Mutating a minibinder against a YCII-related domain-containing protein

The target was a YCII-related domain-containing protein.

Target sequence: MKYVILIHSNPQPWGHPTGDYLAEYQDLTQEQRDAIDSDFEKLLGQMQERGELLGGEALGDPTSSKLYNWSSGEATSNDGPYAESNEHLAGFFTIDVESQDRAEEVAAGFAGPGETVELRPIMG

Starting binder sequence: SLEGLVEFIRILAPFLDPRVARYFVRSLMERGIDTPEERERLLRELEEIFPPEHRALVRRVFEEERQ

A model of the two together, with the target as the first chain:
Amino acid sequence: MKYVILIHSNPQPWGHPTGDYLAEYQDLTQEQRDAIDSDFEKLLGQMQERGELLGGEALGDPTSSKLYNWSSGEATSNDGPYAESNEHLAGFFTIDVESQDRAEEVAAGFAGPGETVELRPIMG
Amino acid sequence: SLEGLVEFIRILAPFLDPRVARYFVRSLMERGIDTPEERERLLRELEEIFPPEHRALVRRVFEEERQ
């Protein structure tokens, strides 16, 4: 069963790895960060062993984006970001898992401080 | 599969601190990557995966797992 995991956040400045630029993550103690990182390592180890990660990409600064709209037979362009929001799409991952319950477990494990993780089934 | 593990790290690296990746680096080293050429290729791929400001940390993690 295939899903996309969409990572929404607002790193300031826009940077990689996103946790370094998220106040919610940076305000944690080192012990809290180590615990989050340890839990995430365990999840990633399971995903690697099971072959559940199909692909993904990190995205650049939303202010670098361009928007194209169809109008009267042609596309017109405007500067991004797409939506008025405090958070923007920072990256995505495609996964292939045994069940919806596993997809939810994986998505919940990707949710870190200052992020909103969206799990969406891939139409196939 | 060395290529599969490197690609897994590549996909996730923008969301990972290089220290979190150290378990996967250890797994790569333990799979019998013994030639200098393979080791240099792996280090180069890891350095390309992570941002330039993390190169010293990536190299240190790599060298620590070598021992």

All structures and effects on binding described here were predicted by computation, not measured.

1. When p.Ala13Asn, p.Pro51Ser and p.Ala56Glu were introduced into the starting binder, the predicted verdict for binding was a large improvement. These positions, in helix 1, a loop and helix 4 respectively, had no stable target contact before or after, but the binder shifted its pose. Its Arg19 gained packing and a salt bridge with target Asp37, and its Pro18 settled against target Pro17. Meanwhile, binder Ile11 left target Gly56 and Phe93, and binder Leu12 left target Leu44. The benefit was probably indirect and could not be assigned to one mutation. This design became the baseline.

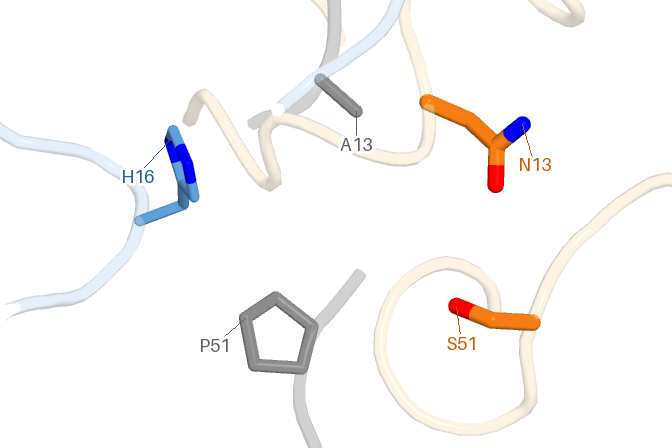
Close-up of p.Ala13Asn and p.Pro51Ser with target His16, showing old side chains in gray, new ones in orange and target residues in blue. These views use one predicted model apiece and draw its polar contacts as dashes; some don't hold up in repeat predictions, and the text doesn't count them.

2. The model output for p.Phe15Ile, p.Asp17Ser and p.Arg19Val was greatly impaired binding. In binder helix 1, Phe15 had rested against target Glu57, Ala58, Gly91 and Phe93, whereas isoleucine reached Phe40 and Phe93. In helix 2, Val19 kept the arginine's neighbours but could not form its salt bridge with target Asp37. Binder loop position 17 stayed marginal. Losing the ring and the charge plausibly outweighed new contacts elsewhere, and the baseline was kept.

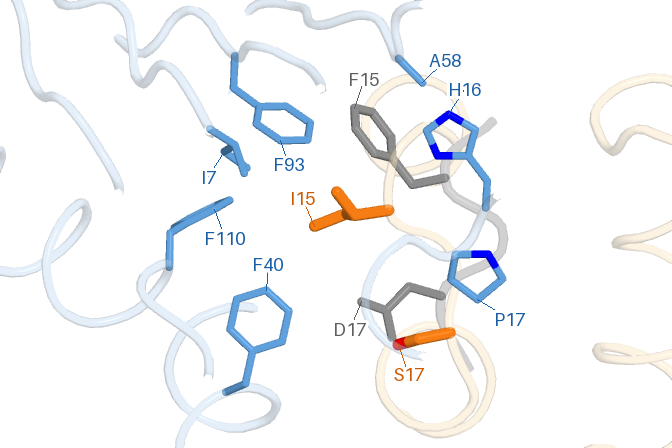
The mutations p.Phe15Ile and p.Asp17Ser, with target residues including Pro17, Phe40, Ala58 and Phe93.

3. Due to p.Phe8Leu and p.Glu30Arg, the predicted interaction was severely undermined. Binder Phe8, in helix 1, had lain against target Leu44, Met47, Gln48 and Leu53, a largely hydrophobic patch suited to a broad ring. Binder Glu30, in helix 2, had made no lasting contact. The variant could not be placed reliably on the target, so poorer filling by leucine was only a possible explanation. Neither mutation was retained.

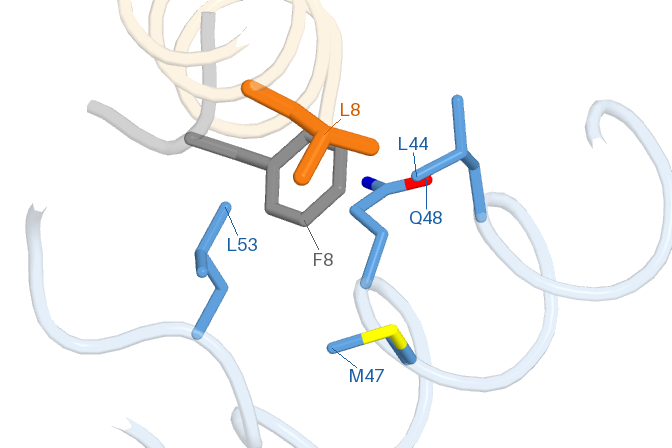
The p.Phe8Leu site with target Leu44, Met47, Gln48 and Leu53.

4. With p.Ile11Leu, p.Phe15Ile and p.Tyr23Ile introduced, the computed verdict for binding was a large impairment. Binder Leu11 added target Leu54 to the contacts of helix 1, but Ile15 lost the phenylalanine's whole patch and only grazed target Pro17. In helix 2, binder Tyr23 had covered target Leu44, Gly45 and Gln48 and hydrogen-bonded to Gln48. Isoleucine met target Glu41 and Leu44, with no hydroxyl to offer. The shorter, branched side chains apparently could not stand in for the rings, and the baseline stayed.

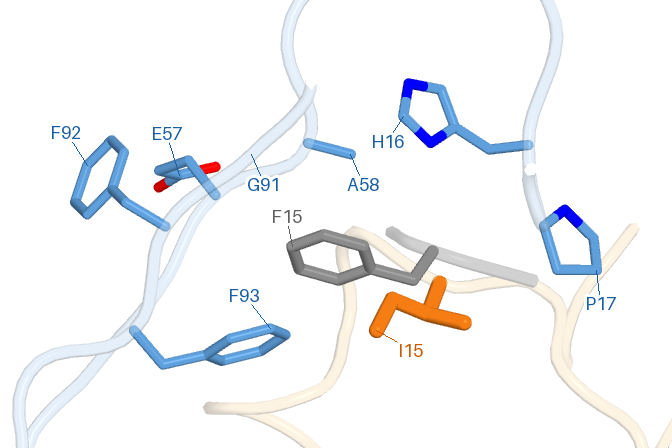
The p.Phe15Ile site with target residues including Pro17, Glu57, Ala58, Gly91 and Phe93.

5. For p.Ile49Leu and p.His54Phe, the model returned improved binding. Neither position, in binder helices 3 and 4 respectively, touched the target consistently before or after, so the contacts did not explain the gain. Better packing within the binder was one untested possibility. Both mutations joined the earlier three in the new baseline.

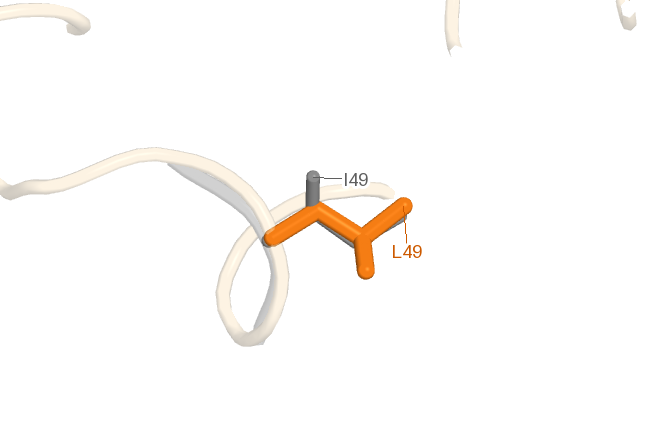
Close-up of p.Ile49Leu, with no target residue near enough to be drawn.

6. As a result of p.Phe8Asn, p.Phe15Tyr and p.Arg19Leu, the modelled interaction was strongly undermined. The binder's small, polar Asn8 lost target Leu44 and Met47, and its Leu19 lost target Glu41 and the salt bridge to Asp37. Binder Tyr15 traded target Gly91 for His16 and hydrogen-bonded to the backbone of target Glu57. Any value in that bond may have been masked by the other losses, so tyrosine could not be judged separately. The baseline was unchanged.

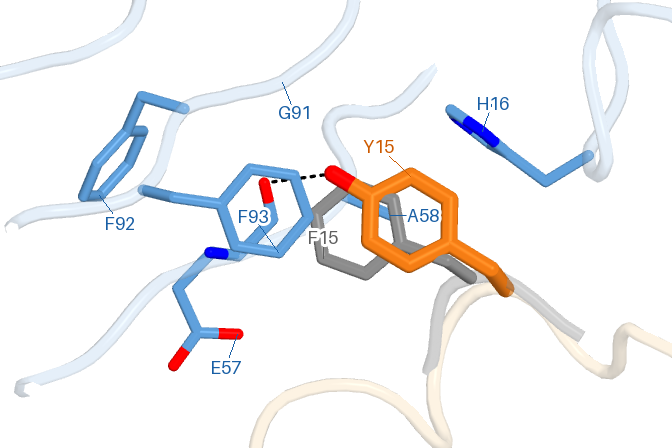
The p.Phe15Tyr site with target residues including His16, Glu57, Ala58 and Phe93.

7. Once p.Ile9Tyr, p.Tyr23Phe and p.Ser27Glu were introduced, the prediction for binding was a large impairment. Binder positions 9 and 27, in helices 1 and 2, had no persistent target contact in either form. Without the hydroxyl, binder Phe23 lost the hydrogen bond to target Gln48 and retained only Gly45 as a packing partner. That bond may have helped seat the ring, although indirect effects of the other mutations remained possible. All three were discarded.

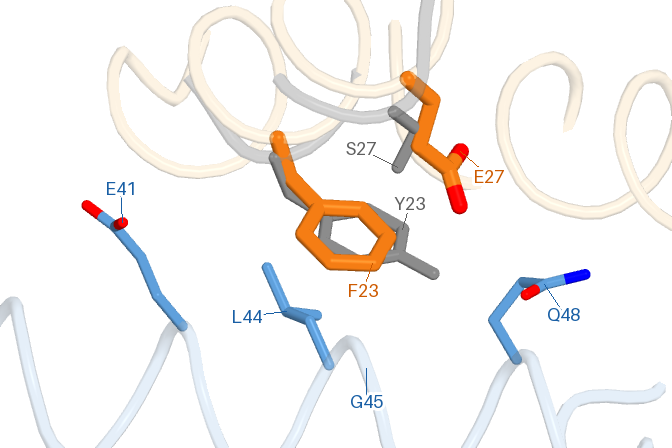
The mutations p.Tyr23Phe and p.Ser27Glu with target Glu41, Leu44, Gly45 and Gln48.

8. The model output for p.Gly4Glu and p.Leu5Ala was impaired binding. Near the start of binder helix 1, position 4 only brushed target Gln48, whether glycine or glutamate. Binder Leu5 had leaned on that same glutamine, which alanine hardly reached. The shorter side chain probably removed useful packing at the edge of the interface, and the baseline stood.

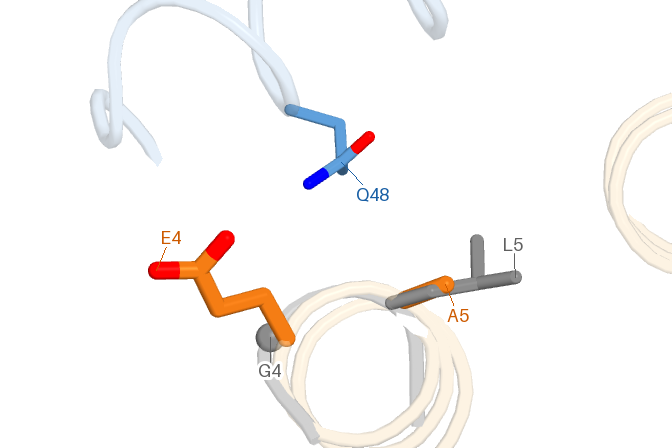
The mutations p.Leu5Ala and p.Gly4Glu with target Gln48.

9. Due to p.Phe8Ile and p.Val20Leu, the computed interaction was greatly weakened. Binder Leu20, in helix 2, made fuller contact with target Leu44 than valine had. However, binder Ile8 no longer reached target Met47, and binder Tyr23 lost its packing against target Gln48. This suggested that hydrophobicity alone was insufficient at position 8, where size and shape seemed to matter too. Neither mutation was carried forward.

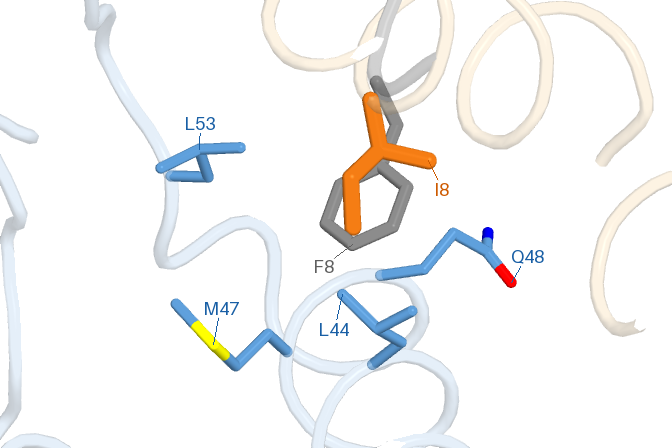
The p.Phe8Ile site with target Leu44, Met47, Gln48 and Leu53.

10. When p.Phe8Gln and p.Pro18Ile were introduced, the predicted verdict for binding was a severe impairment. Binder Gln8 hydrogen-bonded to the backbone of target Leu44 and stayed against Gln48, but gave up Met47 and Leu53. In binder helix 2, Ile18 lost the proline's contact with target Pro17, and Tyr23 lost both its packing and its hydrogen bond with target Gln48. The new polar bond apparently could not repay these losses, so the baseline remained.

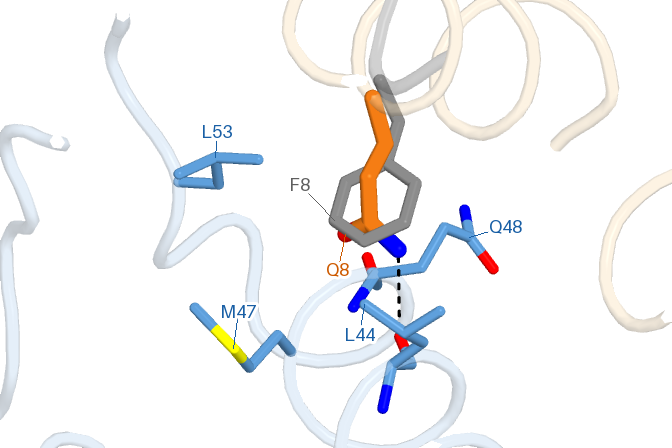
Close-up of p.Phe8Gln with target Leu44, Met47, Gln48 and Leu53.

11. For p.Phe8Met, p.Leu16Ile and p.Tyr23Phe, the model gave impaired binding. Binder Met8 kept target Met47, Gln48 and Leu53 but missed Leu44. In the binder's loop, Leu16 had rested on target His16, whereas isoleucine only skimmed target His16 and Pro17. Binder Phe23 preserved the tyrosine's packing this time, though not its hydrogen bond. That packing, and methionine's long nonpolar chain, may explain why the setback was milder than in the preceding designs that changed Phe8. The baseline was kept.

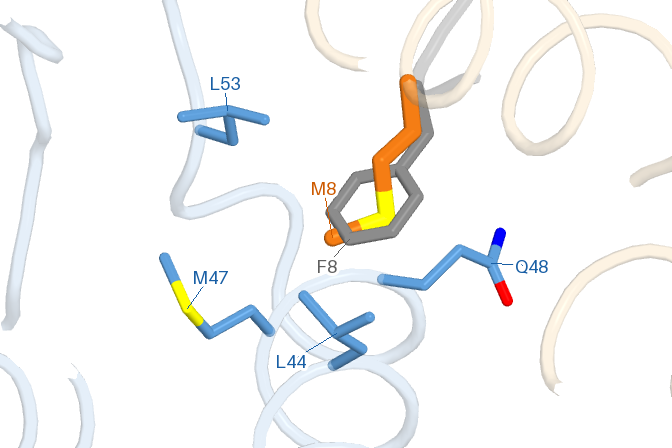
The p.Phe8Met site with target Leu44, Met47, Gln48 and Leu53.

12. Owing to p.Leu5Arg and p.Arg22Val, the predicted interaction was severely undermined. In the baseline, binder Leu5 had contacted target Gln48, and binder Arg22, in helix 2, had formed salt bridges with target Asp37 and Glu41. Valine cannot pair with these acids, which offered a plausible cause, but the variant's placement was too uncertain to reveal its contacts. Both mutations were dropped.

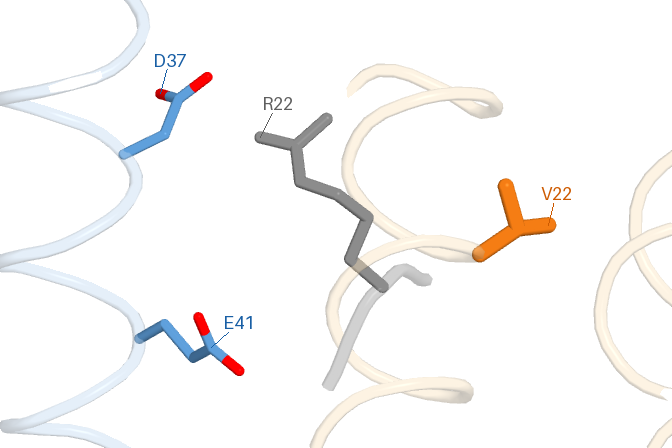
The p.Arg22Val site with target Asp37 and Glu41.

13. With p.Phe8Pro, p.Phe15Gln and p.Leu16Asn in place, the computed verdict for binding was a large impairment. Binder Pro8 retained only target Gln48, binder Gln15 retained only target Phe93, and binder Asn16 made glancing contact with target His16 and Pro17. Binder Pro18 also came away from target Pro17. The widespread loss of nonpolar packing was the likely cause, and proline may also have strained helix 1. The baseline did not change.

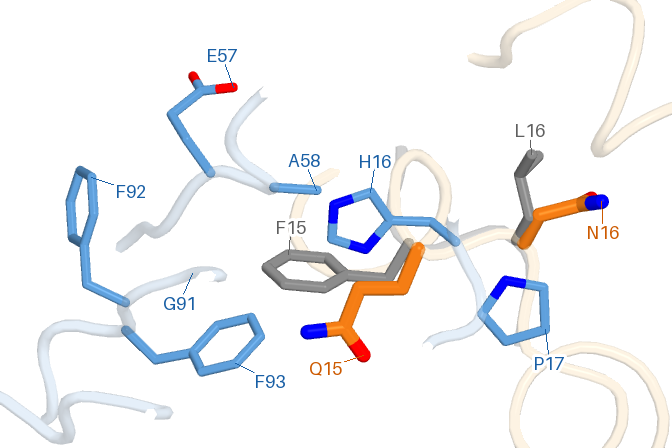
The mutations p.Phe15Gln and p.Leu16Asn, with target residues including His16, Pro17, Ala58 and Phe93.

14. The model output for p.Phe8Asp, p.Leu12Phe and p.Tyr23His was greatly impaired binding. In helix 1, binder Phe12 kept the leucine's contacts with target Leu53 and Phe93 and added Phe40, Leu44 and Phe110. However, binder Asp8 lost target Leu44 and Met47, while binder His23 touched only Leu44 and lacked the hydrogen bond to target Gln48. Those losses, plus a charge beside a hydrophobic patch, may have hidden any benefit of Phe12. None of the three was kept.

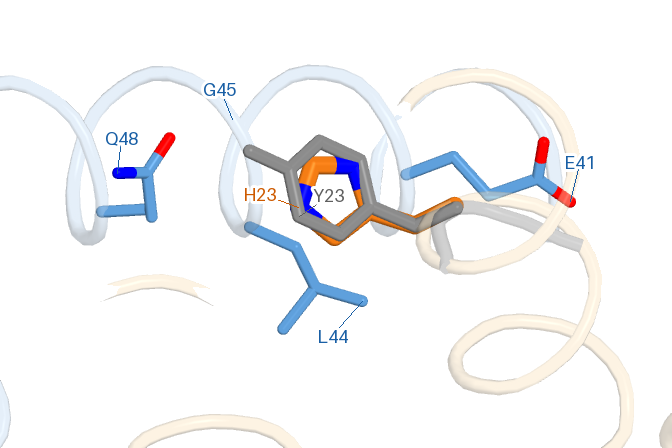
The p.Tyr23His site with target Glu41, Leu44, Gly45 and Gln48.

15. Due to p.Phe8Gly and p.Pro18Asp, the modelled interaction was heavily undermined. No dependable bound arrangement emerged, so the new contacts were unknown. Glycine would leave the target patch around Leu44 and Met47 uncovered and tends to loosen helices, while aspartate seemed a poor substitute for the binder proline that had met target Pro17. The baseline stayed.

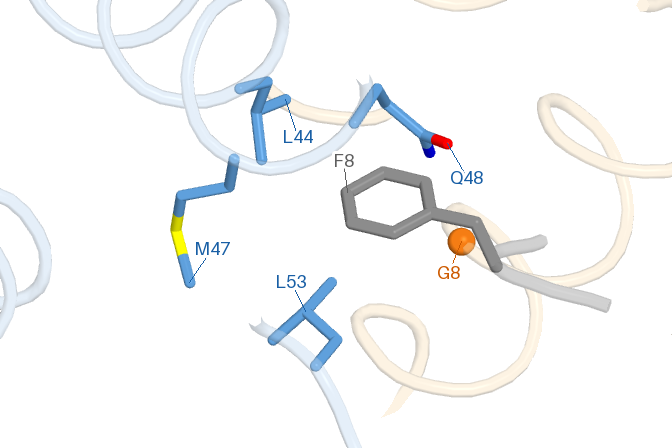
Close-up of p.Phe8Gly with target Leu44, Met47, Gln48 and Leu53.

16. When p.Phe15Leu and p.Arg22Met were introduced, the prediction for binding was a large impairment. Binder Leu15 held on to target Ala58 but lost Glu57, Gly91 and Phe93. Binder Met22 scarcely reached target Glu41, and the salt bridges to Asp37 and Glu41 disappeared. Leucine probably lacked the ring's breadth and methionine the needed charge, though their shares could not be separated. Neither entered the baseline.

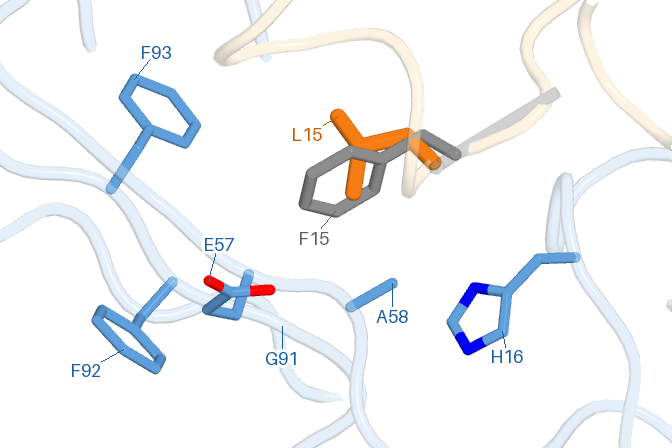
The p.Phe15Leu site with target residues including Glu57, Ala58, Gly91 and Phe93.

17. For p.Arg19Lys and p.Arg22Tyr, the model returned greatly impaired binding. Both binder arginines had paired with target Asp37, and Arg22 also with Glu41. Lysine preserved a positive charge, whereas tyrosine removed one. A single lysine may have been too little for this acidic patch, but the complex was too uncertain for contacts to confirm that. The baseline was retained.

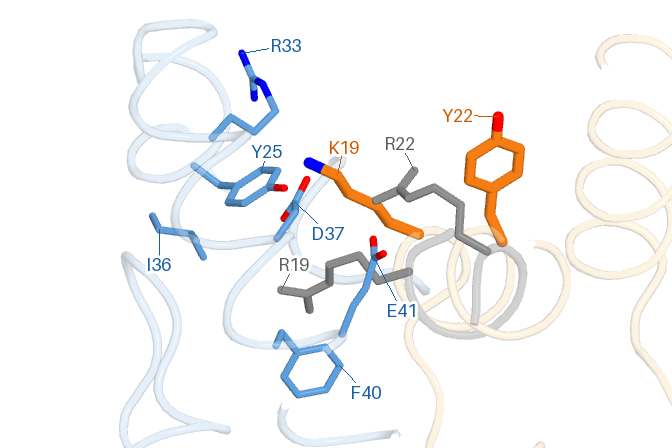
The mutations p.Arg19Lys and p.Arg22Tyr laid onto the baseline's pose, with target residues including Asp37, Phe40 and Glu41.

The best design overall was design 5, carrying p.Ala13Asn, p.Ile49Leu, p.Pro51Ser, p.His54Phe and p.Ala56Glu. It was predicted to bind far better than the starting binder, and its interface was modelled with confidence.

Final binder sequence: SLEGLVEFIRILNPFLDPRVARYFVRSLMERGIDTPEERERLLRELEELFSPEFRELVRRVFEEERQ

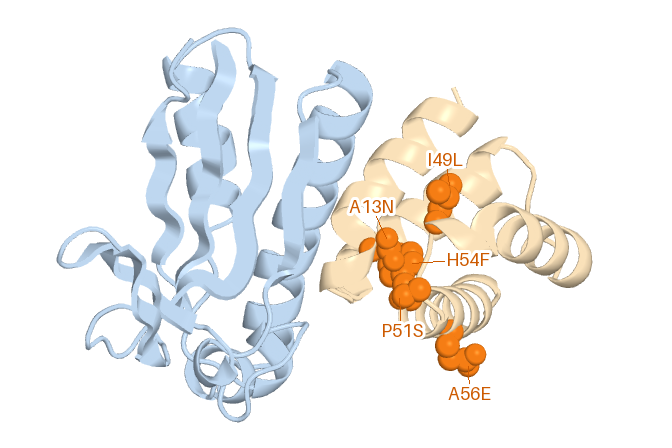
The whole final complex, with the target in pale blue, the binder in pale orange and side chains that differ from the start as orange spheres.

Taken together, the predictions favored two aromatic anchors on binder helix 1: Phe8 against target Leu44, Met47, Gln48 and Leu53, and Phe15 against the target strands at Glu57, Ala58, Gly91 and Phe93. The binder's nonpolar Leu5, Ile11, Leu12, Leu16 and Pro18 filled in around them. On helix 2, the predictions favored positive charge facing target Asp37 and Glu41, supplied by Arg19, Arg22 and the never-mutated Arg26. They also favored binder Tyr23, whose ring packed along the target helix while it hydrogen-bonded to target Gln48.

The predictions argued against smaller, aliphatic or charged replacements for the phenylalanines, neutral replacements for the arginines, and loss of the tyrosine hydroxyl. Because every design combined mutations, each of these preferences was an inference. The predicted gains came from keeping the contacting side chains and changing positions that had no stable contact with the target.